# Designing a minibinder against YjcF

The target is YjcF, a putative N-acetyltransferase from Lentilactobacillus, and the sequence used may be just one domain of it.

Target sequence: MKLIVESSKPARAAAAYIRMSVFVLERGIAFTDEFDDKDSDSMVYAVLFDGKLPAATCRFETYDKHTLKIGRVATLKESRGHGYGRKVVSALEEKAKKMGFTHSLIHSEMDAINFYKRLGYEITSDVFYEDGVPCVVVEKDL

Starting binder, 65 residues: MKKLTQKERDKLADKGYKEFRKRIYKKVRKEIAGFSKKEKKEVFKIVEFALEDVKEFFDFWRNMD

In silico complex, binder last:
């Protein structure tokens, strides 16, 4: 099992494959809503490989100069139930801590709140809607 | 555990990318069926840009050992 956290062509390529598979093909999210201008040569992705299979990813976004925002958390359908989503989220948190970030923020879908609570996040907002999906903000100190 | 030759990996990667690309376009065409011709063209530009990343993933995959 290999986990990378970097802004490299292999990382970006694997993240694109996972996100197309999960968000576009499985969940039917509009392609132009899923891929945006933040997907650039400098974007940092966490990617977990199970053997040769790129199984899970998330994207390092910057909310402000000291706050990580974790986005695009996805695990391939066949790879779920192994804690891979937890591993990629934790990997971004560790990267951010080494870079001097002190806080982490996520826009969580309602059915993912308990997943983030187990990682130490707490709800800090009322419900709001993103692309028709009810979400809350969850946050924690790094 | 079966070890694949480079020729076998190349064939699987080419087939894999071709099939993945086909599935993506099928989904996108269905979702944008009501879009104007101009809007469809802009969506397909974005799709092609992102599919180049996926093609690079299959290229990295065929060379993994």
């Amino acid at each position: 099992m290999k986990l990378i956290v970097e802004s490299s062509k292999p990382a970006r390529a694997a993240a694109a494959y996972i996100r197309m598979s999960v968000f576009v093909l499985e969940r039917g999210i509009a392609f132009t809503d899923e891929f945006d201008d933040k997907d650039s040569d400098s974007m940092v992705y966490a990617v977990l490989f199970d053997g040769k299979l790129p199984a899970a990813t998330c994207r390092f976004e910057t909310y402000d100069k000291h706050t990580l925002k974790i986005g695009r958390v996805a695990t391939l359908k066949e790879s779920r139930g192994h804690g891979y989503g937890r591993k990629v989220v934790s990997a971004l948190e560790e990267k951010a801590k080494k870079m001097g970030f002190t806080h982490s923020l996520i826009h969580s879908e309602m059915d993912a709140i308990n997943f983030y609570k187990r990682l130490g996040y707490e709800i800090t907002s009322d419900v709001f809607y993103e692309d028709g999906v009810p979400c809350v903000v969850v946050e924690k100190d790094l | 555990m079966k070890k694949l030759t480079q020729k076998e990996r190349d064939k699987l990667a080419d087939k894999g990318y071709k099939e993945f690309r086909k599935r993506i376009y099928k989904k996108v065409r269905k979702e944008i069926a009501g879009f104007s011709k101009k809007e469809k063209k802009e969506v397909f530009k974005i799709v092609e840009f992102a599919l180049e990343d996926v093609k690079e993933f299959f290229d990295f995959w065929r060379n993994m050992d």

The site is a largely helical surface of the target, running from Lys9 to Phe35, with Phe49, Lys52 and Pro54 alongside. The binder faces it mainly with two helices. All structures and binding effects here are computed predictions, not experimental results.

Each step applies swaps to the current lead, the best design so far. Because the swaps come in pairs, explanations for an outcome are inferences.

## V47W + D53F

On the binder's second helix, Val47 rests against target Phe31, while Asp53 forms a salt bridge with target Arg12. The pair ranks worse than the starting design, which stays the lead. No reliable pose emerges, so new contacts are unknown. Tryptophan may be too bulky, and phenylalanine cannot pair with arginine's charge.

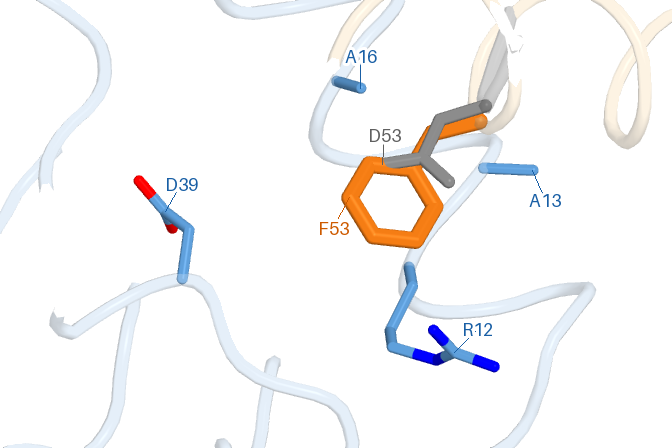
D53F near target Arg12, Ala13 and Ala16, with the old side chain gray, the new one orange and target residues blue. These views use one predicted model apiece and draw its polar contacts as dashes; the text goes by what most predictions agree on, which may be fewer bonds.

## V43I + E56H

Both swaps are on the second helix, where Val43 touches target Thr32 and Glu56 only grazes target Lys9 and Ala13. Predicted affinity is about level, and neither swap is kept. The new side chains reproduce the old contacts, suggesting some tolerance at these positions.

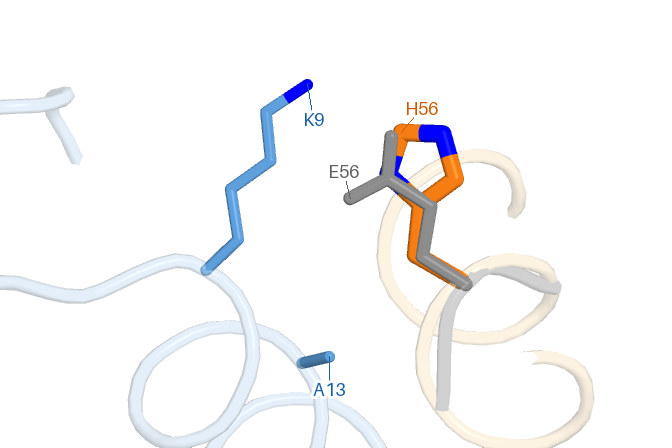
E56H beside target Lys9 and Ala13.

## K22E + E56D

Lys22, on the first helix, has no lasting contact with the target, and Glu56 brushes target Lys9 and Ala13. Predicted affinity rises, making this the current lead. Glu22 also stays clear of the target, and Asp56 only skims Ala13. The added negative charge might suit the site's basic residues, but the contacts do not explain the gain.

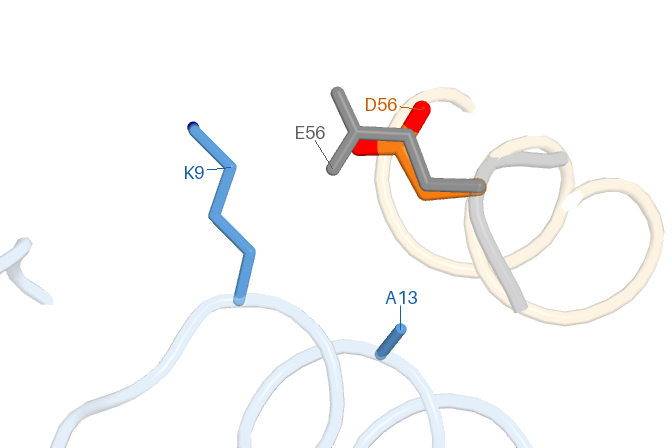
E56D with target Lys9 and Ala13.

## D53N + F60Y

Asp53 pairs with target Arg12, and Phe60, farther along the second helix, covers target Lys9, Pro10 and Ala13. The modelled interface deteriorates sharply, and both swaps are dropped. Neutral Asn53 still touches Arg12 but forms no salt bridge, while Tyr60 loses Ala13. Either loss could matter, despite the similar shapes of the old and new side chains.

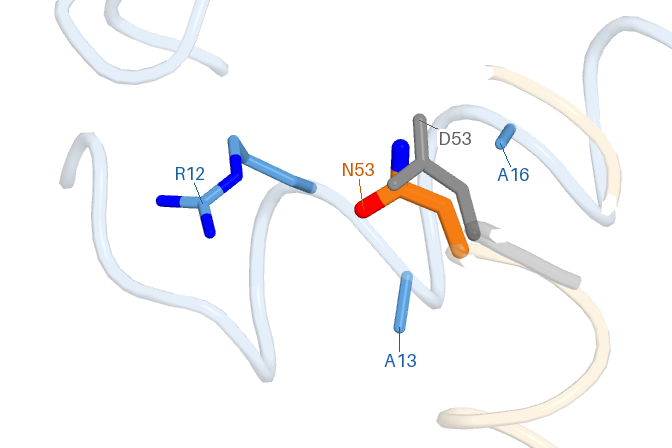
D53N facing target Arg12, Ala13 and Ala16.

## V47F + A50I

Binder Val47 and Ala50 both lie against target Phe31, and Ala50 also meets Phe35. This design ranks far worse and is discarded. The model cannot place it confidently, plausibly because two larger side chains crowd the space the target's rings occupy.

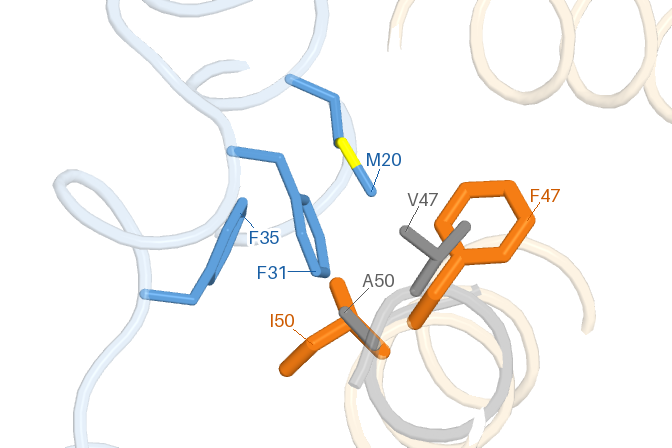
V47F and A50I near target Met20, Phe31 and Phe35.

## F20V + V28M

On the first helix, Phe20 spans target Tyr17, Met20 and Leu25, and Val28 touches target Phe31. Predicted affinity falls, so the lead is unchanged. Val20 hardly reaches Met20, and Met28 finds no steady partner. Reduced hydrophobic contact at both positions is the likely cost.

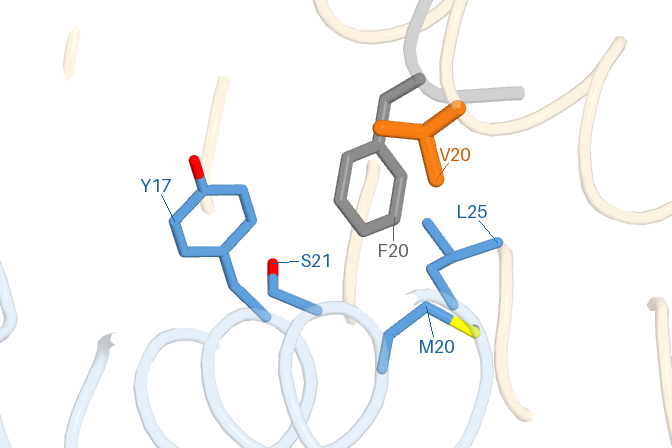
F20V with target Tyr17, Met20 and Leu25.

## F57R + F60R

Binder Phe57 sits on target Ala13, Ala14, Tyr17 and Pro54, next to Phe60 on target Lys9, Pro10 and Ala13. The result ranks worse and is set aside. Arg57 retains only Tyr17 and Pro54, and Arg60 only Pro10. Flexible, charged side chains probably cover this alanine-rich surface poorly, and they bring positive charge toward target Lys9.

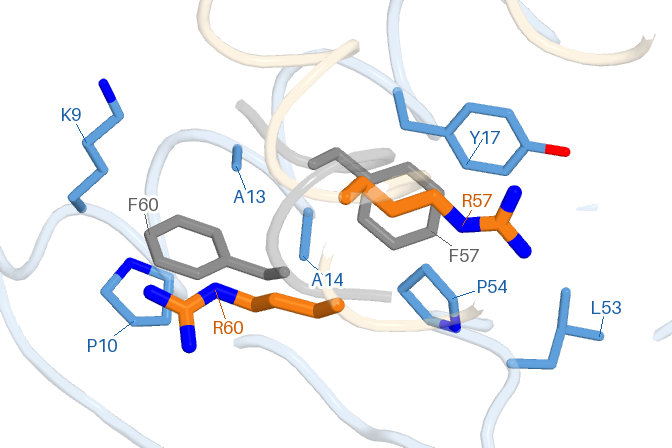
F57R and F60R over target Lys9, Pro10, Ala13, Ala14, Tyr17 and Pro54.

## F20I + I46K

Phe20 contacts target Tyr17, Met20 and Leu25, while Ile46, on the second helix, leans on target Phe31. Predicted affinity rises substantially, and this becomes the current lead. Ile20 holds Tyr17 and Leu25, which valine did not, and Lys46 only grazes Phe31. Binder Lys27 gains contact with target Val24 and a hydrogen bond to the backbone of target Ile29. The first helix may be settling into a better position, though neither swap can be credited alone.

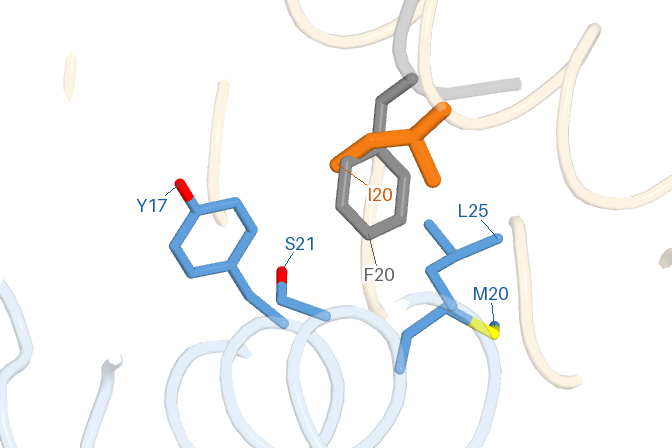
F20I beside target Tyr17, Met20 and Leu25.

## A50E + F57Y

Binder Ala50 touches target Phe31 and Phe35, and Phe57 covers target Ala13, Ala14, Tyr17 and Pro54. The modelled interface deteriorates, leaving the lead in place. Glu50 still meets both rings, but a charge against nonpolar surface is likely costly. Tyr57 loses Ala14, and binder Ile20 slips off target Leu25.

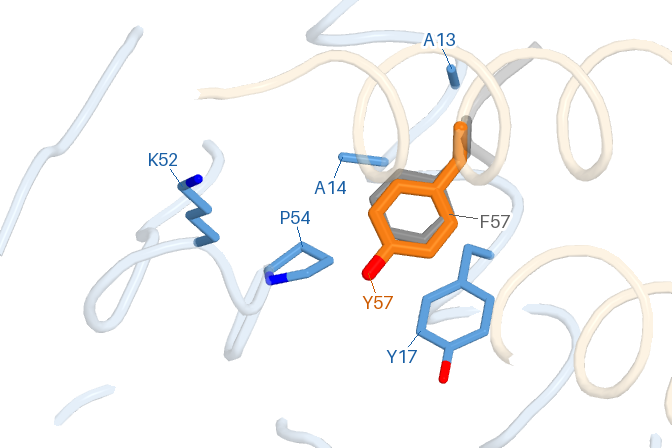
F57Y with target Ala13, Ala14, Tyr17 and Pro54.

## I20Y + F57W

Binder Ile20 touches target Tyr17 and Leu25, and Phe57 meets Tyr17 and the nearby alanines and Pro54. The variant ranks worse and is not kept. Tyr20 adds contact with target Met20 and hydrogen bonds to Ser21 and the Tyr17 backbone, and Trp57 reaches target Phe49. However, binder Lys27 loses its backbone hydrogen bonds to target Gly28 and Ile29. The larger rings may gain local contacts at the expense of the overall fit.

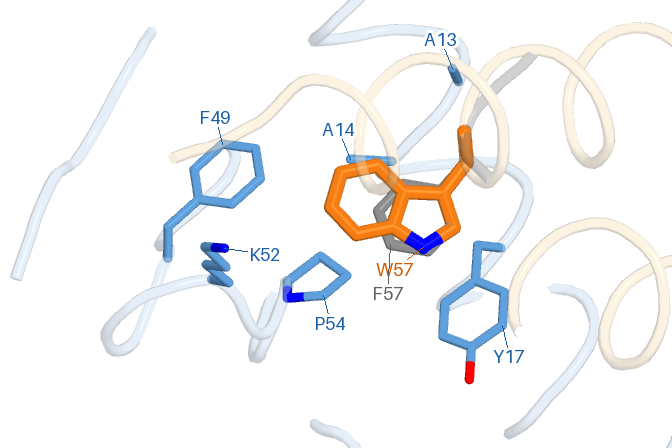
F57W among target Ala13, Ala14, Tyr17, Phe49 and Pro54.

## V28T + E31Y

On the first helix, Val28 contacts target Phe31, while Glu31 touches target Ala30 and hydrogen-bonds to the Phe31 backbone. Predicted affinity falls steeply, and the lead stands. Polar Thr28 loses steady contact, Tyr31 keeps only Ala30, and binder Lys27 gives up its hydrogen bonds. The binder's hold on this target loop appears to loosen.

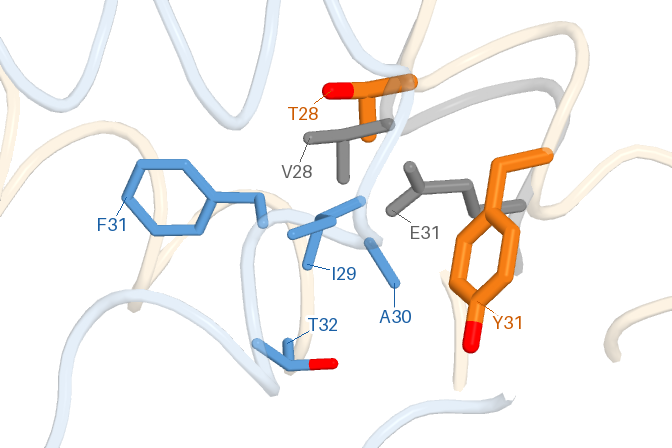
V28T and E31Y by target Ile29, Ala30 and Phe31.

## R23N + F60E

Arg23, on the first helix, lies against target Leu25, and Phe60 against target Lys9, Pro10 and Ala13. The pair ranks far worse and is dropped. Asn23 maintains the Leu25 contact, but Glu60 merely brushes Pro10. Losing the ring's packing probably outweighs any attraction to Lys9.

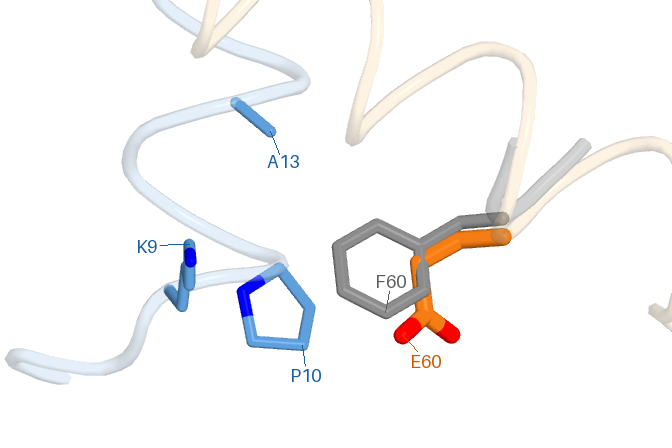
F60E near target Lys9, Pro10 and Ala13.

## E31Q + D53M

Binder Glu31 touches target Ala30 and bonds to the Phe31 backbone, while Asp53 touches target Ala16 and pairs with Arg12. The modelled interface deteriorates markedly, so neither swap is retained. Gln31 bonds to the backbones of both Ile29 and Phe31, but binder Lys27 loses its own bonds to that loop. Met53 keeps only Ala16, making the missing salt bridge a likely contributor.

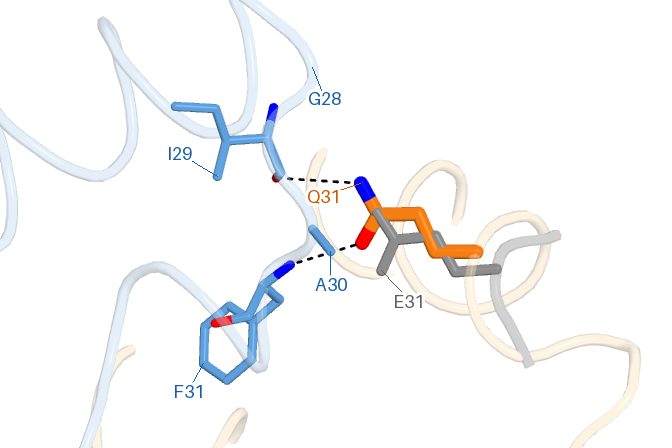
E31Q alongside target Gly28, Ile29, Ala30 and Phe31.

## I24L + F57V

Ile24, on the first helix, contacts target Met20, Val24 and Leu25, and Phe57 covers target Ala13, Ala14, Tyr17 and Pro54. The design ranks about the same, and the lead is unchanged. Leu24 trades Val24 and Leu25 for Phe31, while Val57 keeps all but Ala14. Position 57 apparently can manage without a ring if it stays nonpolar.

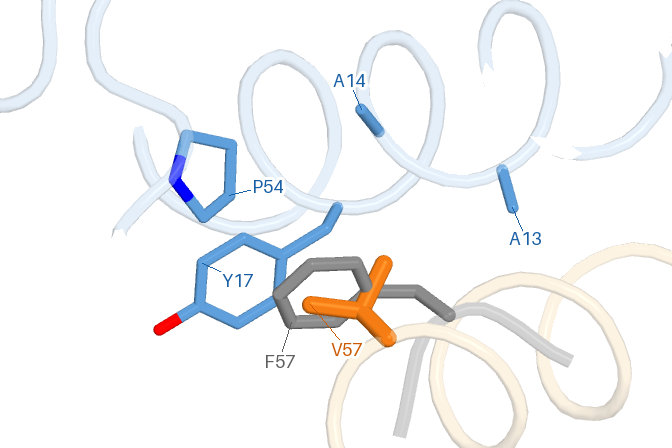
F57V over target Ala13, Ala14, Tyr17 and Pro54.

## R23L + D53V

Binder Arg23 touches target Leu25, and Asp53 contacts target Ala16 and forms the Arg12 salt bridge. Predicted affinity falls heavily, and the swaps are discarded. Leu23 still meets Leu25, and Val53 lies on Ala13 and Ala16. Nonpolar contact seems a poor substitute for the charge pair, although losing Arg23 may also hurt.

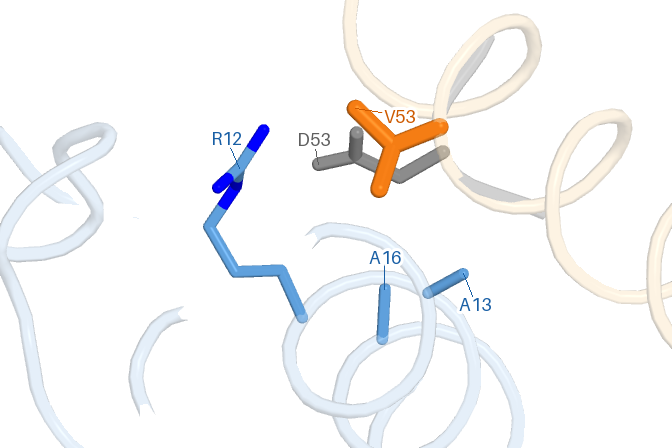
D53V near target Arg12, Ala13 and Ala16.

## I24T + N63R

Binder Ile24 touches target Met20, Val24 and Leu25, whereas Asn63, at the end of the second helix, has no steady partner. The modelled interface improves, and this becomes the current lead. Thr24 retains only Met20, and Arg63 makes no lasting contact, so the contacts leave the gain unexplained.

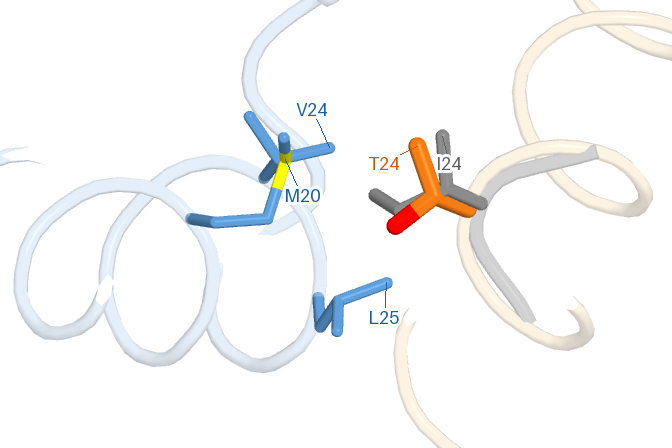
I24T with target Met20, Val24 and Leu25.

## The resulting design

The best design overall carries F20I + K22E + I24T + I46K + E56D + N63R. It ranks far better than the start, with a confidently predicted interface.

Final sequence: MKKLTQKERDKLADKGYKEIRERTYKKVRKEIAGFSKKEKKEVFKKVEFALEDVKDFFDFWRRMD

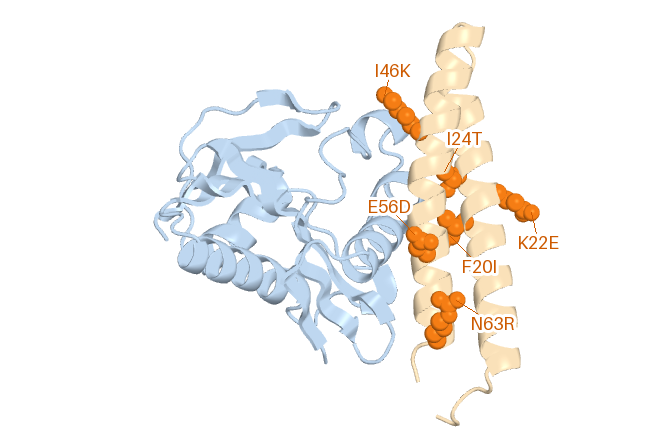
The final complex, with the target pale blue, the binder pale orange and side chains that differ from the start as orange spheres.

## What the target wants

The predictions favor a nonpolar face on the binder's second helix, with a well-placed negative charge. Asp53 pairs with target Arg12, and every design replacing it ranks worse. Phe60 suits target Lys9, Pro10 and Ala13, while position 57 takes phenylalanine or perhaps valine. Designs with more polar or larger residues at either position fare worse. Compact Val47 and Ala50 appear to leave room for target Phe31. Val54 and Phe58 against target Tyr17, and Trp61 and Met64 against target Lys52, also form part of the interface but are untested.

On the first helix, the models favor isoleucine at 20 against target Tyr17 and Leu25, with Arg23 retained beside it. Lys27, Val28 and Glu31 engage the target from Gly28 to Phe31. Positions 24, 43, 46 and 56 look more forgiving.

The changes to avoid, as far as paired swaps can show, are neutralizing Asp53, crowding target Phe31, charging positions 50, 57 or 60, and adding bulk just to gain contacts.